Scientist: A leucine on a loop stands out at this site on Escherichia coli uracil-DNA glycosylase, the enzyme that removes uracil from DNA.

The target sequence is: ANELTWHDVLAEEKQQPYFLNTLQTVASERQSGVTIYPPQKDVFNAFRFTELGDVKVVILGQDPYHGPGQAHGLAFSVRPGIAIPPSLLNMYKELENTIPGFTRPNHGYLESWARQGVLLLNTVLTVRAGQAHSHASLGWETFTDKVISLINQHREGVVFLLWGSHAQKKGAIIDKQRHHVLKAPHPSPLSAHRGFFGCNHFVLANQWLEQRGETPIDWMPVLPAESE

The starting 70-residue minibinder is: RPYFSDEEIERLGKRFLAVGKKFKEQGSKEELSEEYDEIAGKLNELLENGLATAKQLKMIQDVIEDLKNQ

This is the structural model for those sequences.
């Protein structure tokens, strides 16, 4: 049987006026000289690195990092050479405390998670440089609501890691009988002590995957050049 | 350039600690969790965007320390 792809399930949604208007607004702003992150080639990287049929774990972010050189289309991830953001440092601390043999990497580049089936999905996919939430009123959240709905509908047994109230609201539609939904406070230093630390989500995700006969995620992030 | 003045960061920090105290006193409610996360998100943007001044980072670190002591 043919496996469904993002192309198969999103083709009609990508023809909707709201989506086309969103793309046109972003393109117009770039053409007028506004710096928008991530670069256009990276905006849809979450979908490029993790196909619908390969999704094992979904981690939701809100909007892209808006500092220079940070965002590359994967939630929580920064390009090699960029300082690891505090939220990702806390994710690494939880991993150090819960995954035997995990040692904190010196980079925040999470492509290797995505290639293993971790969909690192921001709910808003672009942002103006230095202006957090500047594209929150465009149609990105309508689009990513549809993405989440399509995973819910077409997949079974996916782990959703919903950190913080925004992610938990976005994930309210997920069928908890079809999928494994895990909730915790956000990993930001401003909230992690409320229960992100000790949540054990990386271990629990792998336990779920193993119980289903699926290959667990190797949570040690590696750079592409090192994987050769 | 930072988005928030030092005064705005001080005000957000005070609001954040007050919401955190209410959260502890009244238990987890959806409305309190949303307000907590909204303020936390604004302060976190400053921690993570590379544009905050050293003074502003210190102000936010002090808020984090005060939160831990609640």
């Amino acid at each position: 049987a043919n496996e469904l792809t993002w192309h198969d399930v999103l083709a009609e949604e990508k023809q909707q006026p709201y989506f086309l208007n969103t793309l046109q607004t972003v393109a117009s702003e770039r053409q007028s000289g506004v710096t928008i992150y991530p670069p256009q080639k990276d905006v849809f990287n979450a979908f490029r690195f993790t196909e619908l049929g390969d999704v094992k774990v979904v981690i939701l972010g809100q909007d892209p990092y808006h500092g220079p050189g940070q965002a590359h289309g994967l939630a929580f991830s920064v390009r090699p050479g960029i300082a690891i953001p505090p939220s990702l440092l806390n994710m690494y601390k939880e991993l150090e405390n819960t995954i035997p043999g995990f040692t904190r990497p010196n980079h925040g580049y999470l492509e290797s998670w995505a290639r293993q089936g971790v969909l690192l999905l921001n709910t808003v996919l672009t942002v103006r440089a230095g202006q957090a939430h500047s594209h929150a009123s465009l149609g990105w959240e309508t689009f990513t609501d549809k993405v989440i709905s399509l995973i819910n509908q077409h997949r079974e047994g996916v782990v959703f890691l919903l950190w913080g109230s925004h992610a938990q609201k976005k994930g309210a539609i997920i069928d908890k009988q079809r999928h494994h939904v895990l909730k915790a406070p956000h990993p930001s230093p401003l909230s992690a002590h409320r229960g992100f630390f000790g949540c054990n989500h990386f271990v629990l995700a792998n336990q779920w995957l193993e119980q289903r006969g699926e290959t667990p995620i190797d949570w040690m992030p590696v750079l592409p050049a090192e994987s050769e | 350039r930072p988005y928030f003045s030092d005064e705005e960061i001080e005000r957000l920090g005070k609001r954040f600690l007050a919401v955190g105290k209410k959260f502890k006193e009244q238990g987890s409610k959806e409305e309190l969790s949303e307000e907590y996360d909204e303020i936390a998100g604004k302060l976190n943007e400053l921690l993570e965007n590379g544009l905050a001044t050293a003074k502003q980072l210190k102000m936010i670190q002090d808020v984090i320390e005060d939160l831990k002591n609640q």

How do they meet?

Colleague: That leucine, target Leu190, touches all three binder helices, with helix 2 supplying most of the interface. The structures and binding effects, however plausible, are computed rather than measured.

Scientist: With the start as our baseline, what does Tyr3Ser/Asn49Tyr do in the binder's loops?

Colleague: The design ranks lower. Ser3 keeps the hydrogen bond to the target's Gly130 backbone but loses the packing against Gly130 and Gln131. Tyr49 adds hydrogen bonds to target His66 and Ala132, so extra bonds alone guarantee nothing.

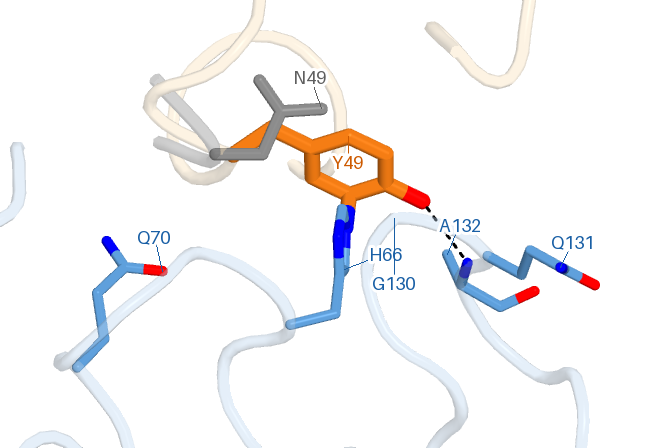
Asn49Tyr near target His66 and Ala132, with the old side chain gray, the new one orange and target residues blue. Dashes in these pictures mark polar contacts in a single prediction; the description keeps to bonds found in a majority of the models.

Scientist: What about Phe16Trp/Glu48Leu, in helices 1 and 2?

Colleague: Predicted binding is greatly reduced, and no reliable pose emerges. Leucine cannot reproduce Glu48's side-chain hydrogen bonding to target Ser87, while tryptophan may crowd target Leu190. Either replacement could be responsible.

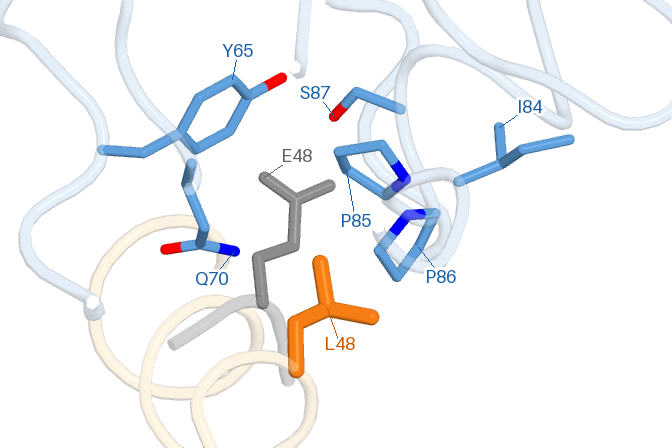
Glu48Leu beside target Tyr65, Pro86 and Ser87.

Scientist: And Tyr3Pro/Lys68Gln, near the binder's two ends?

Colleague: Predicted binding is essentially unchanged, so the baseline stays. Pro3 rests against target Gly130 without tyrosine's hydrogen bond. In helix 3, Gln68 hydrogen-bonds to target His193, which lysine only leans against.

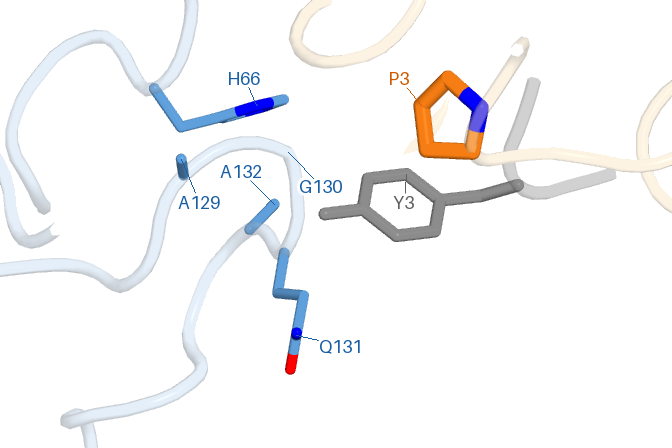
Tyr3Pro near target Gly130 and Gln131.

Scientist: How does Glu45Ser/Lys68Gln fare?

Colleague: It ranks higher and becomes the baseline. Glu45, in helix 2, hydrogen-bonds to target His133 but puts a negative charge near target Asp63. Serine only grazes the target, so relief from repulsion plausibly outweighs the lost bond. Gln68 again bonds to His193 and may contribute.

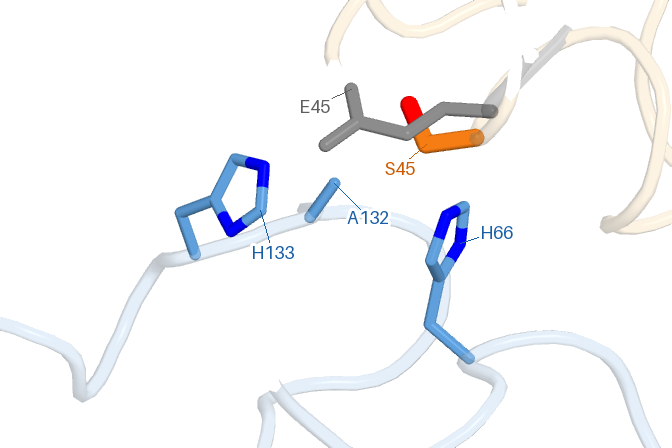
Glu45Ser beside target His66, Ala132 and His133.

Scientist: What follows from Tyr36Lys/Gln68Glu?

Colleague: The modelled interface deteriorates. Tyr36, in helix 2, hydrogen-bonds to the target's Leu190 backbone and lies against its Arg194. Lysine loses that bond and brings like charges together. Glu68 also lets go of target His193, so the blame cannot be assigned cleanly.

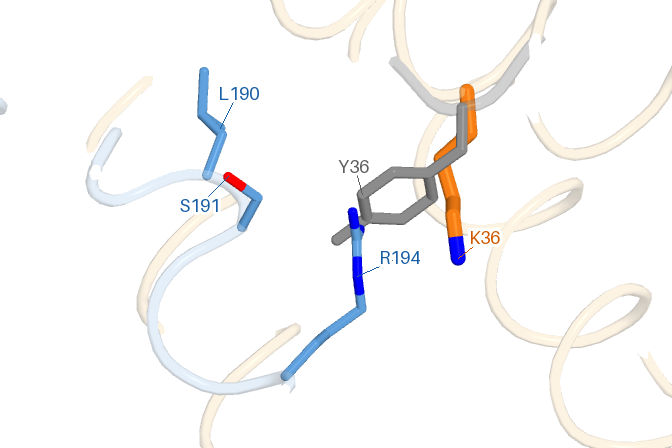
Tyr36Lys near target Leu190, Ser191 and Arg194.

Scientist: How about Ser28Glu/Ser33Val, in a loop and helix 2?

Colleague: This design is expected to be a much stronger binder, and both replacements carry forward. Ser28 has no lasting contact, whereas Glu28 forms a salt bridge with target Arg194. Val33, like serine, only brushes the target. The charge pairing is the likelier cause, though it is not isolated.

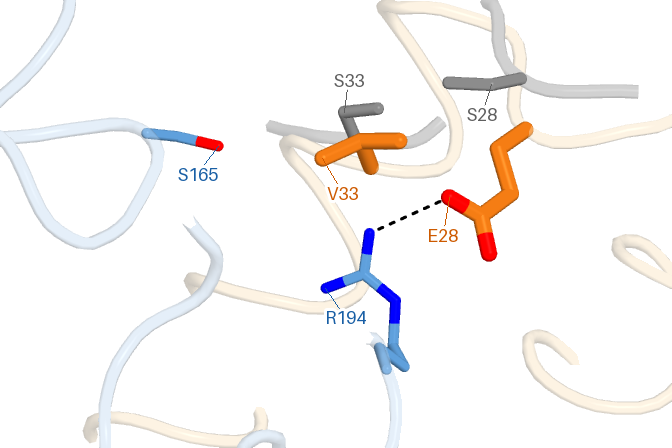
Ser28Glu/Ser33Val with target Ser165 and Arg194.

Scientist: What does Ser45His/Leu51Met do?

Colleague: It ranks slightly lower. His45 restores a hydrogen bond to target His133, while loop residue 51 trades target Pro68 for Gly130. Binder Leu47 also shifts from target Pro86 toward Leu190. These mixed changes give no clear explanation.

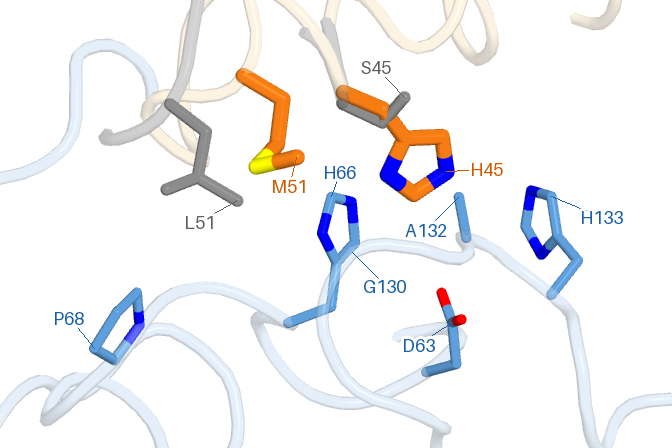
Ser45His/Leu51Met near target Pro68, Gly130 and His133.

Scientist: And Phe16Ile alone, in helix 1?

Colleague: Predicted binding is improved, making this the baseline. Phenylalanine sits against target Leu190, which the smaller isoleucine scarcely reaches. The contacts do not explain the gain, though isoleucine might let neighbouring side chains settle more comfortably.

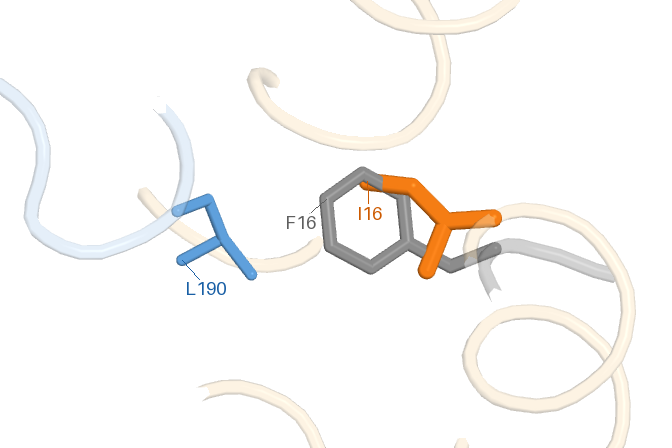
Phe16Ile beside target Leu190.

Scientist: Where does Phe23Ile/Gln68Glu land?

Colleague: It ranks about level and is not kept. Ile23, in helix 1, loses most of phenylalanine's contact with target Arg194, while Glu68 stays against target His193. The aromatic ring appears dispensable here.

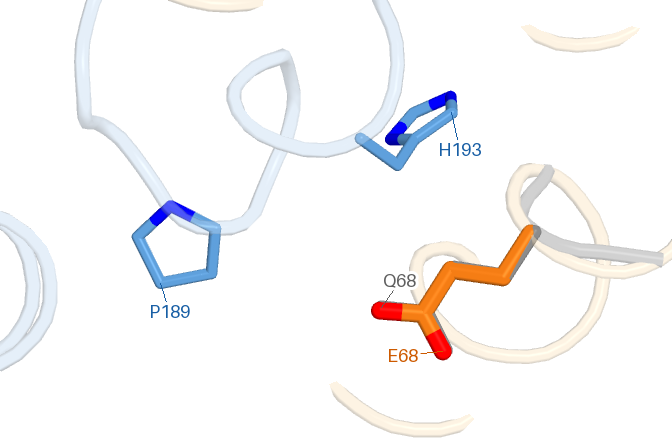
Gln68Glu near target Pro189 and His193.

Scientist: What about Asn44Glu, in helix 2?

Colleague: The design is expected to be a weaker binder. Glutamate keeps asparagine's hydrogen bond to target Ser188 and adds one to Ser87. However, binder Leu47 loses target Pro86 and Pro189, and binder Glu48 loses Pro85. The longer side chain may disturb the packing on these prolines.

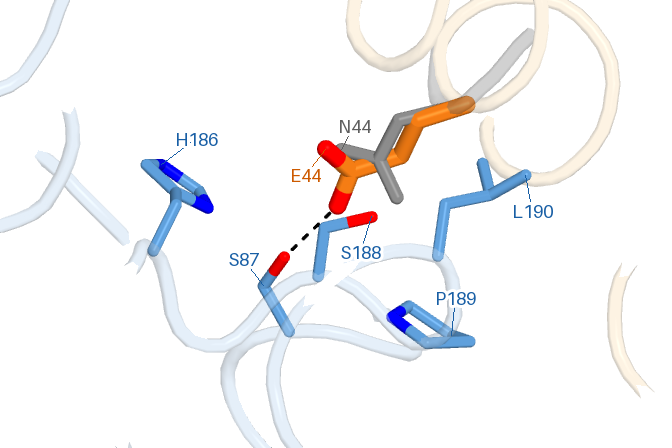
Asn44Glu beside target Ser87, Ser188 and Pro189.

Scientist: And Leu46Met/Gln68Glu?

Colleague: Predicted binding is about the same, and the baseline holds. Neither leucine nor methionine at this helix 2 position steadily engages the target, and Glu68 preserves the contact with target His193.

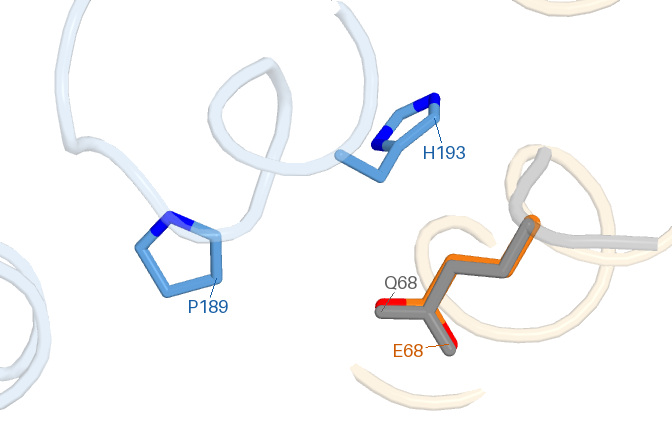
Gln68Glu with target Pro189 and His193.

Scientist: What does Gln68Met do by itself?

Colleague: The ranking hardly moves, so glutamine stays. Methionine also lies against target His193, suggesting that this contact does not need a polar side chain.

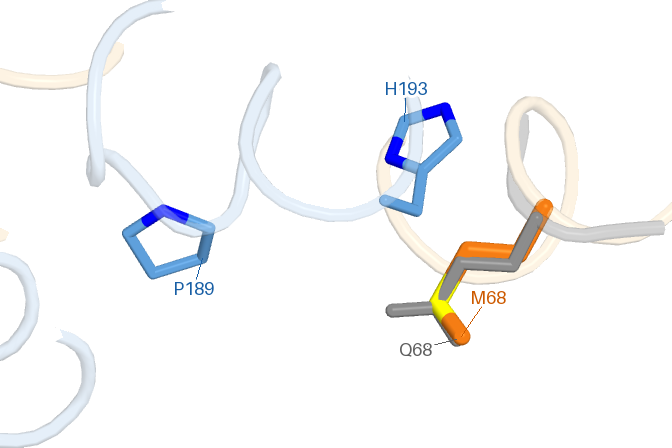
Gln68Met beside target Pro189 and His193.

Scientist: How does Asn44Tyr/Leu67Gln compare?

Colleague: The modelled interface deteriorates sharply. Tyr44 spreads across target Pro86, Ser87, Ser188 and Pro189, bonding to Ser87 instead of Ser188. Binder Leu47 and Glu48 lose the same proline contacts as with Glu44, again suggesting crowding. Gln67, in helix 3, engages target His193 more closely and may share responsibility.

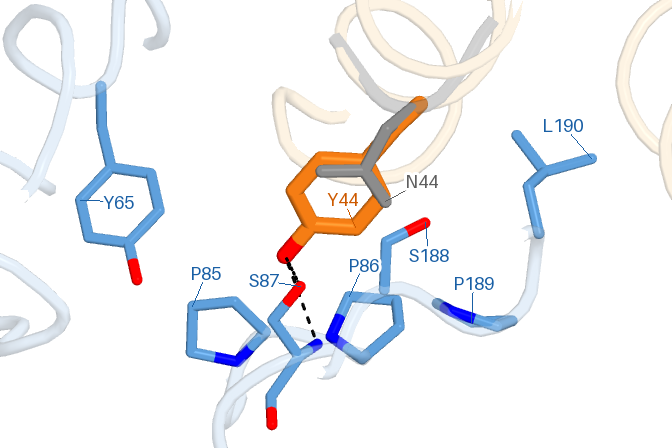
Asn44Tyr among target Pro86, Ser87, Ser188 and Pro189.

Scientist: What about Asp37Thr/Ile64Leu, in helices 2 and 3?

Colleague: It ranks far lower. Asp37 hydrogen-bonds to the backbone and side chain of target Ser165 and forms a salt bridge with Arg194. Neutral threonine loses these, and binder Glu34's bridge to target Lys169 disappears too. Leu64 keeps isoleucine's partners, target Pro189 and Leu190, so losing aspartate seems the likelier cause.

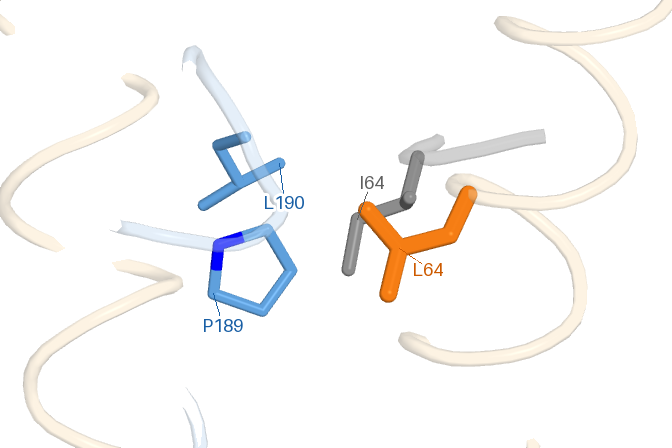
Ile64Leu beside target Pro189 and Leu190.

Scientist: And Tyr3Lys/Gln68Glu?

Colleague: Predicted binding is effectively unchanged, and neither replacement is kept. Lys3 gives up tyrosine's contacts with target Gln131 and Ala132, but binder Pro2 settles against Gly130 and Gln131, perhaps compensating. Glu68 still meets target His193.

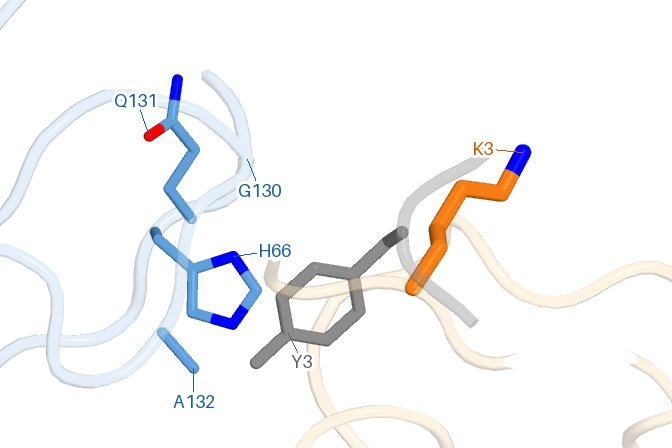
Tyr3Lys near target Gly130, Gln131 and Ala132.

Scientist: What happens with Leu43Phe/Ser45Thr, both in helix 2?

Colleague: Predicted binding is reduced. Phe43 meets target Leu190 as leucine does, and Thr45 presses closer to target His66 and Ala132, but binder Leu47 loses target Pro86. Added bulk at either position might shift the helix.

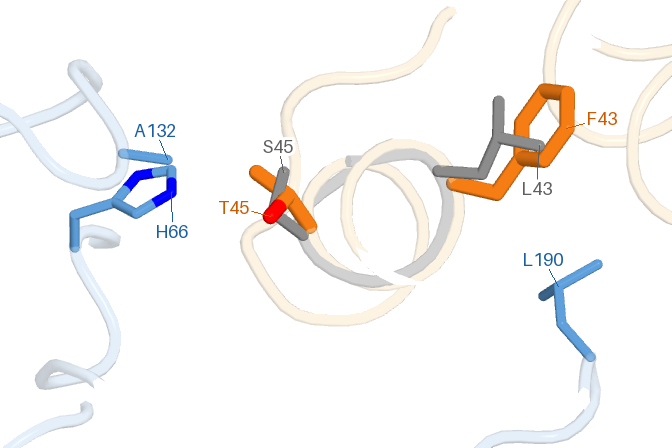
Leu43Phe/Ser45Thr with target His66, Ala132 and Leu190.

Scientist: Which design ranks highest overall?

Colleague: The one carrying Phe16Ile/Ser28Glu/Ser33Val/Glu45Ser/Lys68Gln. It ranks far above the start, with a confidently predicted interface.

Its sequence is: RPYFSDEEIERLGKRILAVGKKFKEQGEKEELVEEYDEIAGKLNSLLENGLATAKQLKMIQDVIEDLQNQ

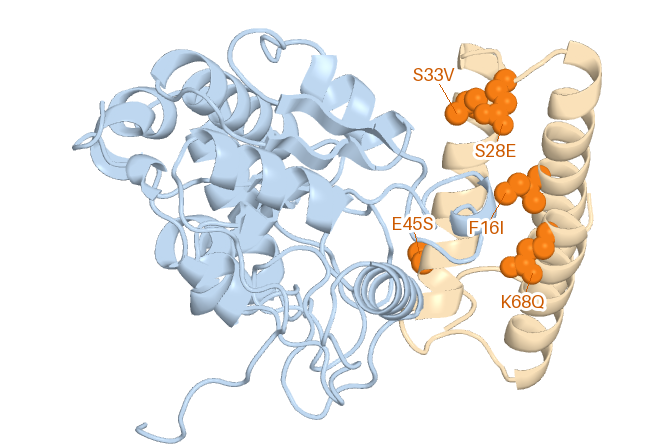
The final complex, with the target pale blue, the binder pale orange and side chains that differ from the start as orange spheres.

Scientist: So what does this target want from a binder?

Colleague: The predictions favor acidic side chains facing its positive patch: binder Glu28 and Asp37 at target Arg194, and binder Glu34 at Lys169. Around the target's Pro189 and Leu190, they favor moderately sized aliphatic residues, namely binder Ile16, Leu43, Leu47 and Ile64. Hydrogen bonds run from binder Tyr36, Asp37, Asn44 and Glu48 to target Leu190, Ser165, Ser188 and Ser87, respectively. Several of these preferences rest on paired replacements or on contacts alone.

Binder positions 3 and 68 appear to tolerate varied chemistry, while position 45 seems best small and neutral. The predictions argue against placing like charges near target Asp63 or Arg194, and against enlarging binder Asn44 to gain contacts at the expense of its neighbours' packing.